# Fitting a Nanobody to an Aromatic Helix End

A phenylalanine at the end of a helix, flanked by a serine and a glycine, gives this site its character. It belongs to the target, the transposase IS110-like N-terminal domain-containing protein from Hyphomicrobiales. The binder is a nanobody, a single antibody domain that reaches its target mainly through three loops, CDR1, CDR2 and CDR3. Both the structures and the verdicts here are computed: a prediction model's scoring of the interface decides each one, not a laboratory assay.

Target sequence: MDEITRIGMDTSKHVFQLHGVNAAEEVVLRKKLRRSQMIAFFEQMPPTVIAIEACGGSHYWARFLSSFGHEVKLIAPQLAKVYVRRGKNDAADAEALCEAASRPTMRFVPVKTAEQQAALMLVGVRERLILNRIGLP

Starting binder sequence: QVQLQESGGGLVQPGGSLRLSCAASGSISSYNALGWYRQPPGKQREWVATIRSSGSTSYADSVKGRFAISRDNAKNTVYLQMNDLKPEDTAVYYCNAASIYTSSWGQGTQVTVSS

In silico complex, binder last:
Amino acid sequence: MDEITRIGMDTSKHVFQLHGVNAAEEVVLRKKLRRSQMIAFFEQMPPTVIAIEACGGSHYWARFLSSFGHEVKLIAPQLAKVYVRRGKNDAADAEALCEAASRPTMRFVPVKTAEQQAALMLVGVRERLILNRIGLP
Amino acid sequence: QVQLQESGGGLVQPGGSLRLSCAASGSISSYNALGWYRQPPGKQREWVATIRSSGSTSYADSVKGRFAISRDNAKNTVYLQMNDLKPEDTAVYYCNAASIYTSSWGQGTQVTVSS
């Protein structure tokens, strides 16, 4: 059985695209998850390295996934773009994140604490909505 | 969200054992993950162990085989049994309860391993 050693995860509004490789860099996982499937999937998975593009929502997911023992690496969008070969879809973006995280010179964005993110919300965002608090009104 | 209070820390000689407890102010059964983290002097907080709602456990490589996480839902308490303690285990230990909606941390308990 090939054991997953690294996952690139592309997040969109409703879908989480996964691209996972084993130690030989062979693709052993390509999967889409809806938000409701995220908990069960990663809860059952042994601790794994997970690369996600840094954005407001990804910091929350990084903290949550880390609670299962996963090592979450956040990659700045401008750095992730270097690795997109044919990025017309979520699967290609997930593959690019997985590749980018393997590079020795990659510098990752530090995961913000909940307090740090709350401070940023007070400064400027009343906006948005976004649920960078992940799925709650 | 629950309030968490750690206890059981202290001074112990290398090779010794301690059991940390984390008492929750309410039910812990609704949380997806219960865990222990530690912050060594001058370093960032690092993950130590997790027990999931399924009952499965995971450990950082540096503590595998020496530490055991467990829980008692009836007492709303999480435990960390620490055996064969080493000076490198010196840190403030924090309990964490996490769900997709919220995360709660205790205030920490000091563990010092020194001869």

Numbering runs sequentially along each chain, not by an antibody scheme. The phenylalanine is the target's Phe68. In the starting model, the binder's Ala33 and Thr50 rest against it, and Arg52 reaches both it and the target's Glu43. Ile100, in CDR3, sits among the target's Ile39, Trp61 and Phe64. Each variant below is compared with the baseline, meaning the best design up to that point.

## 1. Asparagine 96 to arginine

Problem: Residue 96 is in the binder's CDR3. Does the asparagine 96 to arginine variant gain or lose predicted affinity for the target?

Solution: It is predicted to lose affinity, so the baseline stands. Asn96 makes only slight contact with the target's Ser67, and the model cannot place Arg96 with confidence. A likely reason is size: arginine is much longer than asparagine.

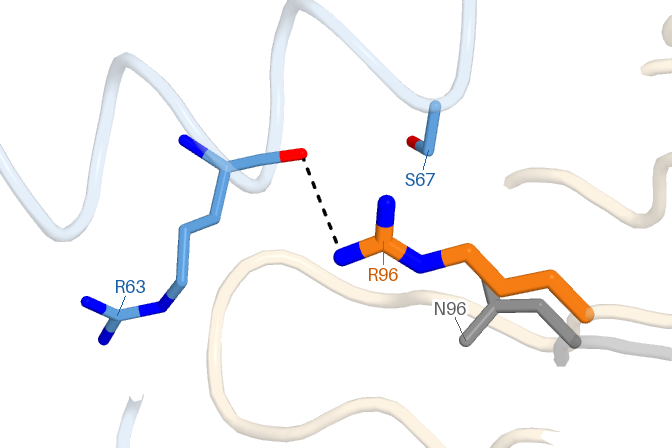
Asparagine 96 to arginine, with the old side chain in gray, the new one in orange, and the target's Arg63 and Ser67 in blue. Here and below, any dashes link polar atoms that lie close in one sampled model; some don't hold up in repeat predictions, and the text doesn't count them.

## 2. Threonine 50 to aspartate

Problem: Residue 50 is in CDR2. What is the expected binding outcome of threonine 50 to aspartate, relative to the baseline?

Solution: Binding is likely impaired, and the replacement is dropped. Thr50 uses its side chain to hydrogen-bond the backbone of the target's Ser67 and also rests on Phe68. No reliable placement emerges for Asp50. Its negative charge is probably unwelcome beside an aromatic ring.

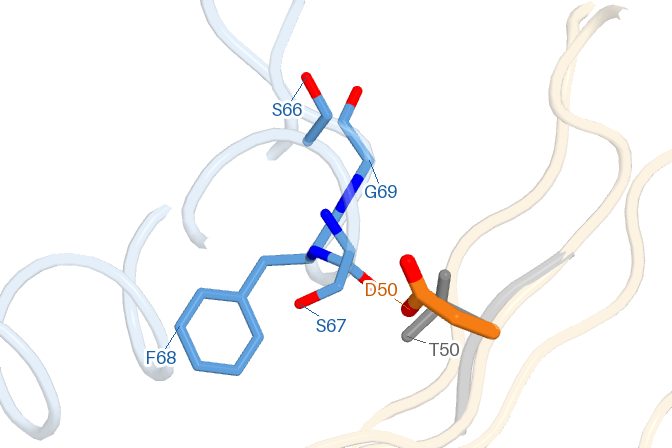
Threonine 50 to aspartate, laid onto the earlier design's pose, near the target's Ser66, Ser67, Phe68 and Gly69.

## 3. Arginine 52 to valine

Problem: Suppose arginine 52, also in CDR2, becomes valine. What would happen to the predicted binding?

Solution: It would probably weaken, so Arg52 stays. The arginine side chain hydrogen-bonds the backbone of the target's Glu43 and Phe68 and lies against both residues. Val52 has no confident position. Valine's side chain cannot form hydrogen bonds, which probably accounts for much of the loss.

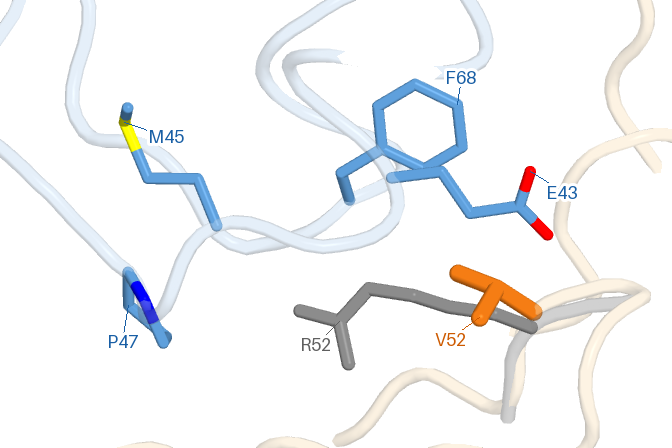
Arginine 52 to valine, with the target's Glu43, Met45, Pro47 and Phe68.

## 4. Asparagine 32 to aspartate

Problem: Does asparagine 32 to aspartate, in CDR1, reduce the binder's predicted affinity for the target?

Solution: Yes, affinity seems to decrease, and the baseline is unchanged. Asn32 nestles against the target's Ile39 and Phe64, while Asp32 cannot be modelled there with confidence. The two side chains are nearly the same size, so the added negative charge beside greasy neighbors is the likelier problem.

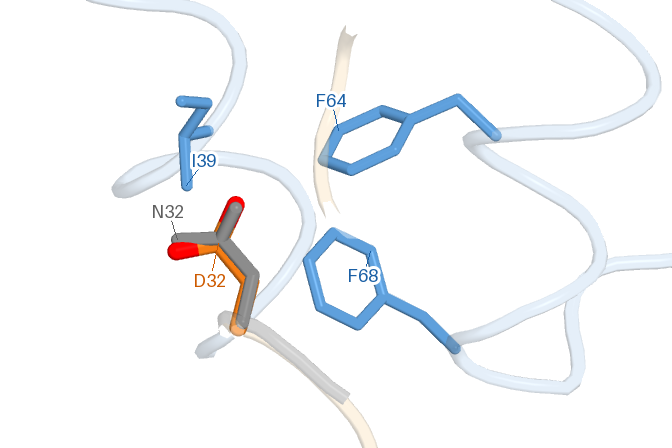
Asparagine 32 to aspartate, laid onto the earlier design's pose, with the target's Ile39, Phe64 and Phe68.

## 5. Alanine 98 to arginine

Problem: Will alanine 98 to arginine, in CDR3, let the binder engage the target more strongly in the model?

Solution: No, less strongly, by prediction, and Ala98 is kept. It has only a light touch on the target's Ser67, and the model loses a dependable view of the residue once it is arginine. Bulk is again the plausible cause, since a tiny side chain gives way to a long, charged one.

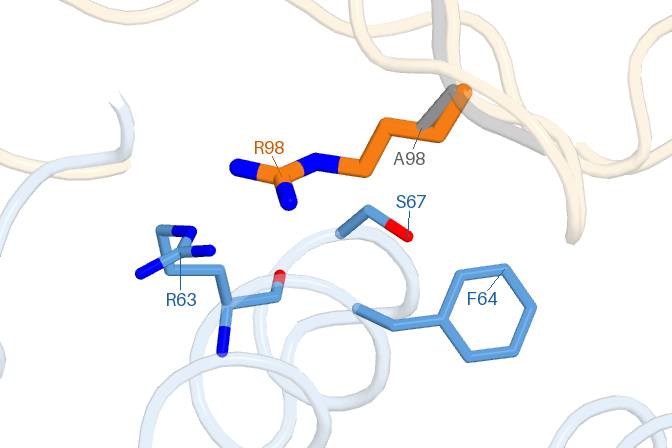
Alanine 98 to arginine, laid onto the earlier design's pose, with the target's Arg63, Phe64 and Ser67.

## 6. Serine 53 to histidine

Problem: Does the serine 53 to histidine variant, in CDR2, gain or lose predicted affinity for the target?

Solution: It is predicted to gain affinity, by a large margin, and His53 joins the baseline. Ser53 has no lasting contact with the target, whereas His53 forms a hydrogen bond to the target's Glu43. That bond comes from the histidine's backbone, not its ring, so the contacts alone do not explain why this side chain helps so much.

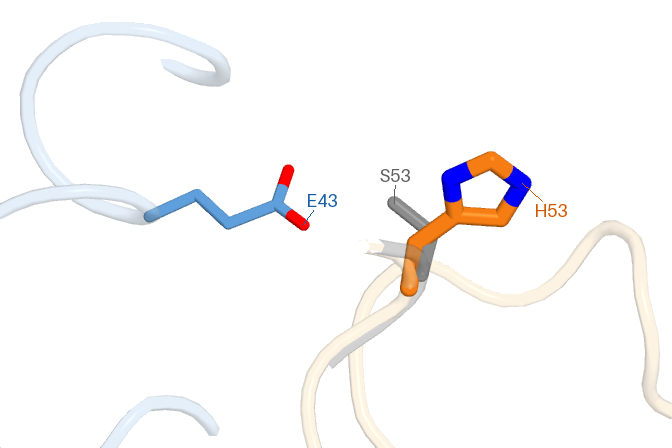
Serine 53 to histidine, with the target's Glu43.

## 7. Threonine 50 to tyrosine, histidine 53 to isoleucine, serine 56 to tyrosine

Problem: Three CDR2 replacements arrive together: threonine 50 to tyrosine, histidine 53 to isoleucine and serine 56 to tyrosine. What is the expected binding outcome relative to the baseline?

Solution: Binding is likely to be badly impaired, and all three are set aside. The baseline has Thr50 bonded to Ser67's backbone and resting on Phe68, and His53 bonded to Glu43; residue 56 has no steady contact. None of the new side chains is placed with confidence. Tyrosine is probably too large for position 50, but the three effects cannot be separated.

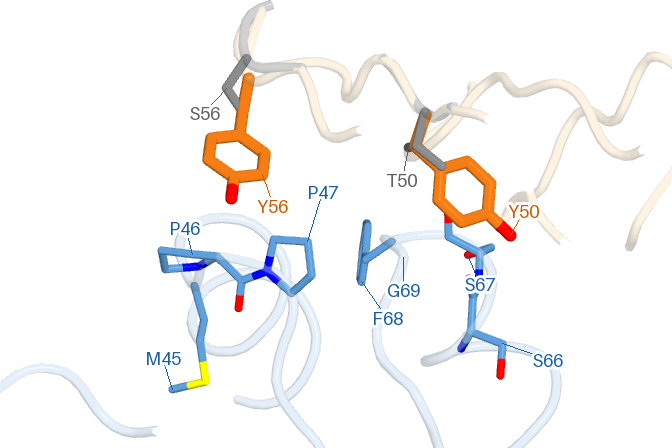
Threonine 50 to tyrosine and serine 56 to tyrosine, laid onto the earlier design's pose, with target residues Met45 to Pro47 and Ser66 to Gly69.

## 8. Histidine 53 to serine, isoleucine 100 to leucine, threonine 102 to glutamate

Problem: Suppose histidine 53 returns to serine while, in CDR3, isoleucine 100 becomes leucine and threonine 102 becomes glutamate. What would happen to the predicted binding?

Solution: It would probably weaken greatly, so the baseline holds. His53 gives up its place beside Glu43. Ile100 had sat against the target's Ile39, Trp61 and Phe64, with a backbone hydrogen bond to Tyr60; Thr102 had no steady contact. All three new residues lack a trustworthy pose. Losing His53 may well contribute, given the gain seen when it was introduced, but the shares are unknown.

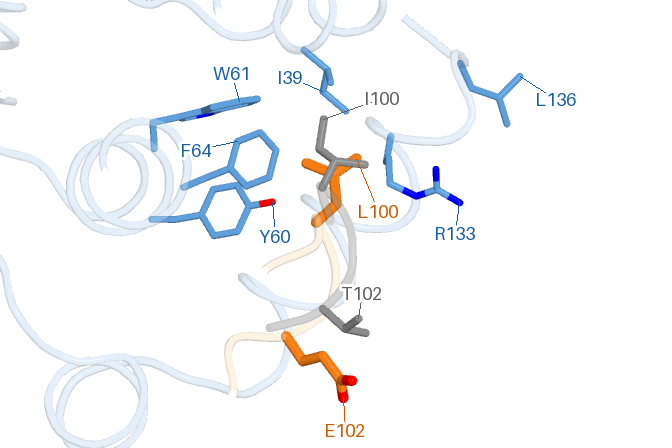
Isoleucine 100 to leucine and threonine 102 to glutamate, with the target's Ile39, Tyr60, Trp61, Phe64, Arg133 and Leu136.

## 9. Serine 58 to arginine

Problem: Does serine 58 to arginine, at the far end of CDR2, reduce the binder's predicted affinity for the target?

Solution: Yes, affinity seems to decrease sharply, and Ser58 remains. This small residue sits against the target's Pro47, and the model finds no settled position for its replacement. Arginine is probably too bulky for so close a contact.

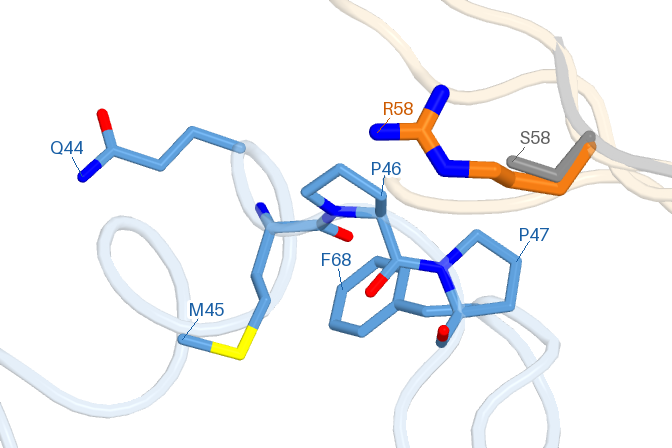
Serine 58 to arginine, laid onto the earlier design's pose, with the target's Gln44, Met45, Pro46, Pro47 and Phe68.

## 10. Threonine 50 to serine

Problem: Will threonine 50 to serine let the binder engage the target more strongly in the model?

Solution: Yes, more strongly, by prediction, and Ser50 enters the baseline. The side-chain hydrogen bond to Ser67's backbone survives, though the contact with Phe68 goes. Elsewhere, Arg52 adds a bond to the backbone of the target's Met45. Serine keeps threonine's hydroxyl and sheds a methyl group, and that smaller size may let the neighboring contacts settle better.

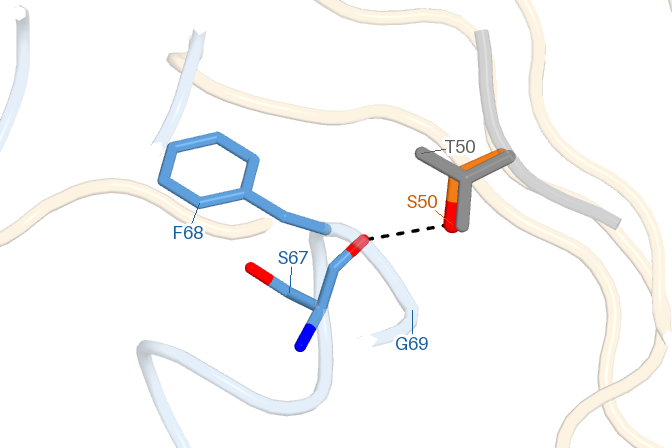
Threonine 50 to serine, with the target's Ser67, Phe68 and Gly69.

## 11. Tyrosine 31 to phenylalanine

Problem: Does the tyrosine 31 to phenylalanine variant, in CDR1, gain or lose predicted affinity for the target?

Solution: Neither; predicted affinity is essentially unchanged, and the baseline keeps Tyr31. Neither side chain has a steady contact with the target. The only difference is tyrosine's hydroxyl, which the interface does not appear to use.

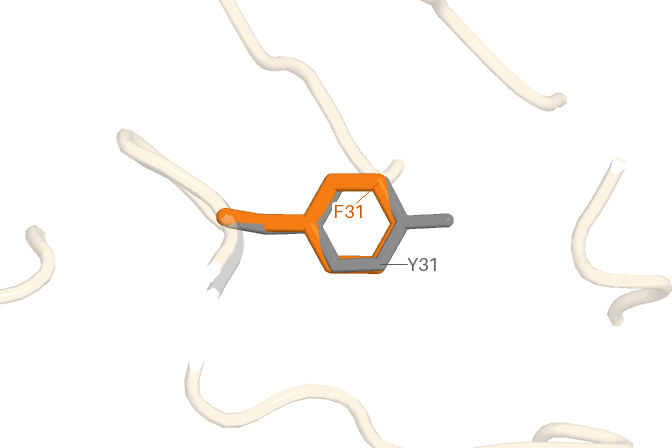
Tyrosine 31 to phenylalanine, with no target residue close enough to be drawn.

## 12. Serine 56 to lysine

Problem: What is the expected binding outcome of serine 56 to lysine, in CDR2, relative to the baseline?

Solution: Binding is likely comparable, so the replacement is not carried forward. Ser56 only grazes the target's Glu43, while Lys56 forms a hydrogen bond to Gln44. The new bond brings no predicted benefit, perhaps because pinning down a long, flexible side chain has its own cost.

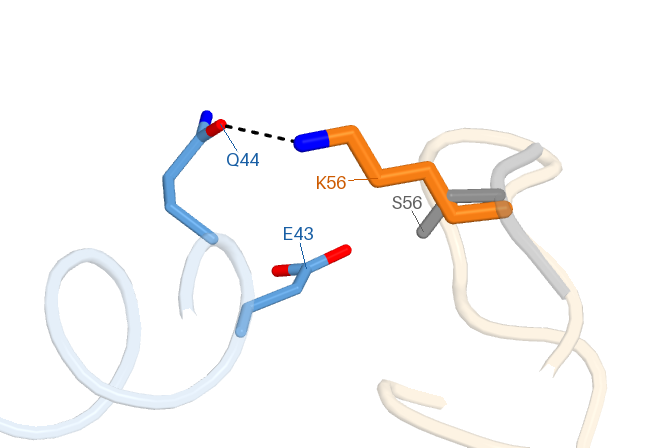
Serine 56 to lysine, with the target's Glu43 and Gln44.

## 13. Serine 50 to arginine, serine 99 to glycine, tyrosine 101 to aspartate

Problem: Suppose serine 50 becomes arginine while, in CDR3, serine 99 becomes glycine and tyrosine 101 becomes aspartate. What would happen to the predicted binding?

Solution: It would probably weaken greatly, and the baseline stays put. Ser50 loses its bond to Ser67's backbone. Ser99 and Tyr101 had offered only faint contacts, with the target's Phe64 and Tyr60. No new residue is confidently placed. Arginine's bulk at position 50 is a reasonable suspect, though nothing here isolates it.

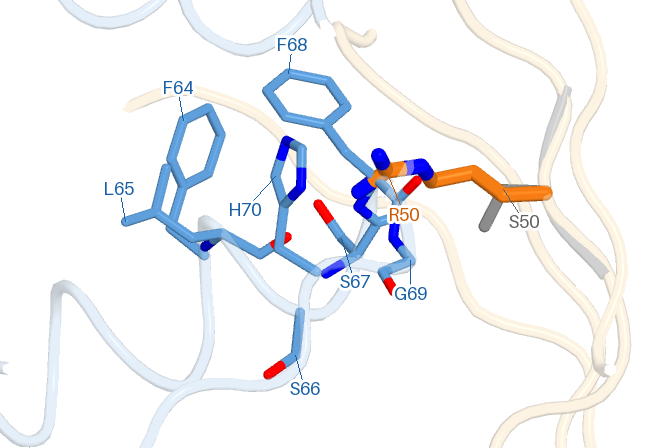
Serine 50 to arginine, laid onto the earlier design's pose, with target residues Phe64 to His70.

## 14. Serine 54 to valine, serine 56 to proline, tyrosine 101 to alanine

Problem: Do serine 54 to valine, serine 56 to proline and tyrosine 101 to alanine, taken together, reduce the binder's predicted affinity for the target?

Solution: No, affinity seems steady, and none of the three is adopted. Val54 keeps the backbone hydrogen bond to Glu43 that Ser54 had. Pro56 leans on Gln44, and Ala101 gives up the faint contact with Tyr60. Meanwhile Ser50 gains contact with Phe68, but His53 loses its bond to Glu43. These small gains and losses may simply cancel.

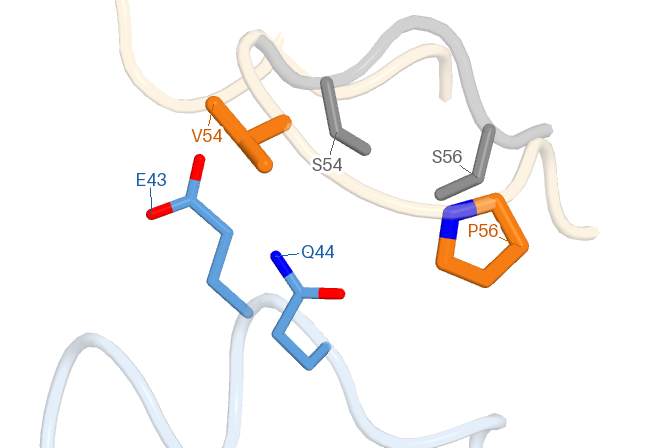
Serine 54 to valine and serine 56 to proline, with the target's Glu43 and Gln44.

## 15. Alanine 33 to asparagine, arginine 52 to histidine, isoleucine 100 to phenylalanine

Problem: Will alanine 33 to asparagine, arginine 52 to histidine and isoleucine 100 to phenylalanine, one in each CDR, let the binder engage the target more strongly in the model?

Solution: No, far less strongly, by prediction, and the baseline is retained. All three positions matter in the baseline: Ala33 lies against Ser67 and Phe68, Arg52 bonds to the backbone of Glu43, Met45 and Phe68, and Ile100 sits against Ile39 and Phe64. Confidence in all three is lost. Each replacement changes side-chain size at a close contact, which may be the trouble, but blame cannot be divided.

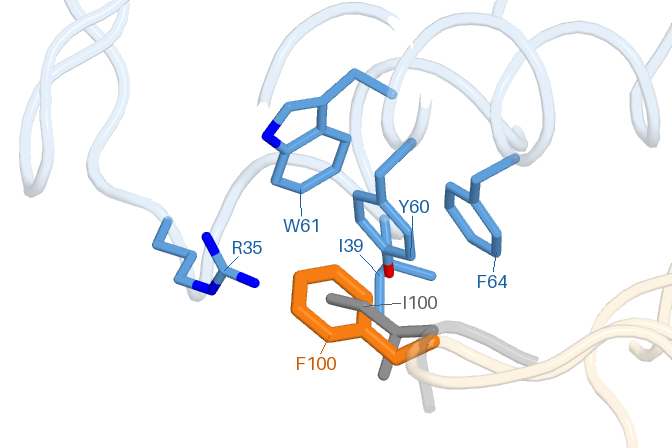
Isoleucine 100 to phenylalanine, laid onto the earlier design's pose, with the target's Arg35, Ile39, Tyr60, Trp61 and Phe64.

## 16. Tyrosine 31 to phenylalanine, serine 54 to asparagine, threonine 57 to isoleucine

Problem: Does the variant combining tyrosine 31 to phenylalanine with serine 54 to asparagine and threonine 57 to isoleucine, both in CDR2, gain or lose predicted affinity for the target?

Solution: It is predicted to gain affinity, and all three replacements join the baseline. Asn54 keeps the backbone bond to Glu43 and adds side-chain contact with it. Residues 31 and 57 touch nothing steadily, before or after, while Tyr37 gains a bond to the backbone of the target's Ser66. Phe31 alone made no difference earlier, so the gain more likely involves Asn54, Ile57 or both.

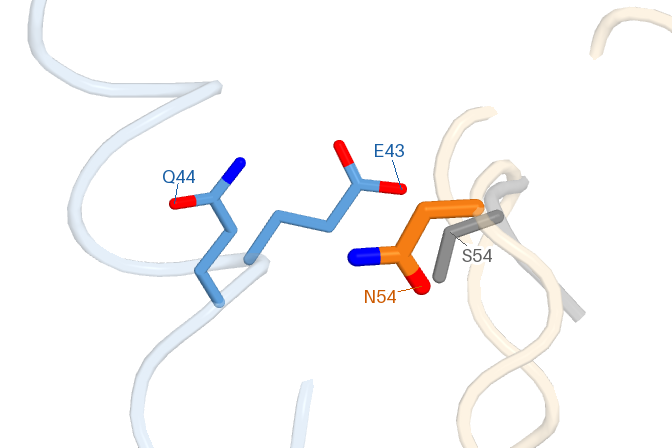
Serine 54 to asparagine, with the target's Glu43 and Gln44.

## 17. Alanine 33 to serine, serine 50 to glutamate, asparagine 96 to phenylalanine

Problem: What is the expected binding outcome of alanine 33 to serine, serine 50 to glutamate and asparagine 96 to phenylalanine, relative to the baseline?

Solution: Binding is likely to be severely impaired, and the baseline is left as it was. Ala33 loses its place against Ser67 and Phe68, Ser50 its bond to Ser67's backbone, and Asn96 its light touch on Ser67. None of the replacements is placed with confidence. Glutamate puts a negative charge at position 50, where aspartate alone also did poorly, but the other two may share the blame.

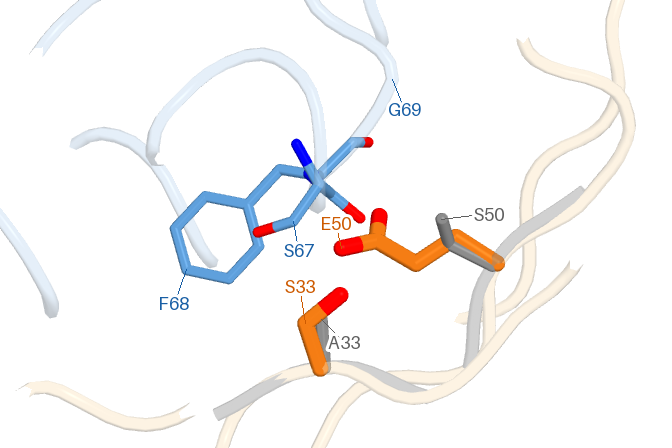
Alanine 33 to serine and serine 50 to glutamate, laid onto the earlier design's pose, with the target's Ser67, Phe68 and Gly69.

## The final design

The best design is therefore the one from variant 16. It carries Phe31, Ser50, His53, Asn54 and Ile57, and its predicted binding is far better than the starting design's.

Final binder sequence: QVQLQESGGGLVQPGGSLRLSCAASGSISSFNALGWYRQPPGKQREWVASIRHNGSISYADSVKGRFAISRDNAKNTVYLQMNDLKPEDTAVYYCNAASIYTSSWGQGTQVTVSS

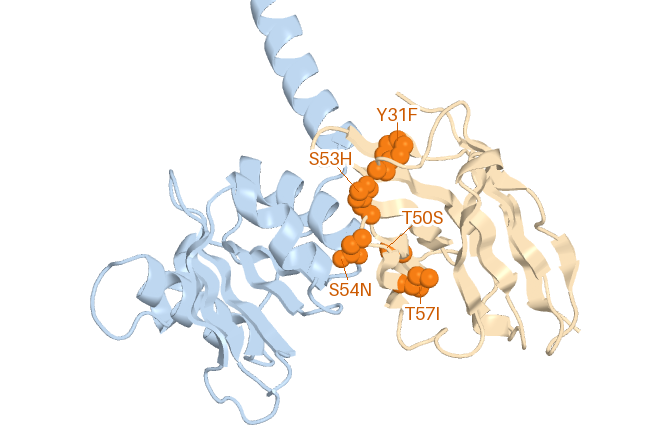
The whole final complex, with the target in pale blue, the binder in pale orange, and the side chains that differ from the start as orange spheres.

## What this target wants from a binder

The predictions favor a small hydroxyl side chain at position 50, facing Ser67 and Phe68. Serine does better than threonine, aspartate does worse, and tyrosine, arginine and glutamate all appear in combinations that fail badly. Position 52 favors arginine, whose side chain bonds to the backbone of Glu43, Met45 and Phe68. Valine weakens the predicted binding, and histidine fares no better in company.

Next to it, histidine at 53 is strongly favored, though its contacts do not fully say why. Asparagine at 54 looks promising beside Glu43, with the caveat that it was never tested alone. Position 56 seems tolerant: lysine alone and proline in a combination both leave the prediction about level.

Around the greasy patch of Ile39, Trp61 and Phe64, the predictions favor keeping isoleucine at 100; leucine and phenylalanine appear only in failed combinations, so the case against each is suggestive. Uncharged asparagine suits position 32 better than aspartate does.

Where the binder runs close to Ser67 or Pro47, side chains are best kept modest. Arginine is predicted to hurt at 96, 98 and 58, most severely at 58. Alanine at 33 also looks worth keeping, although its replacements were tried only alongside others. Tyr37 and Trp47 contribute contacts too, but neither was varied, so their importance remains untested.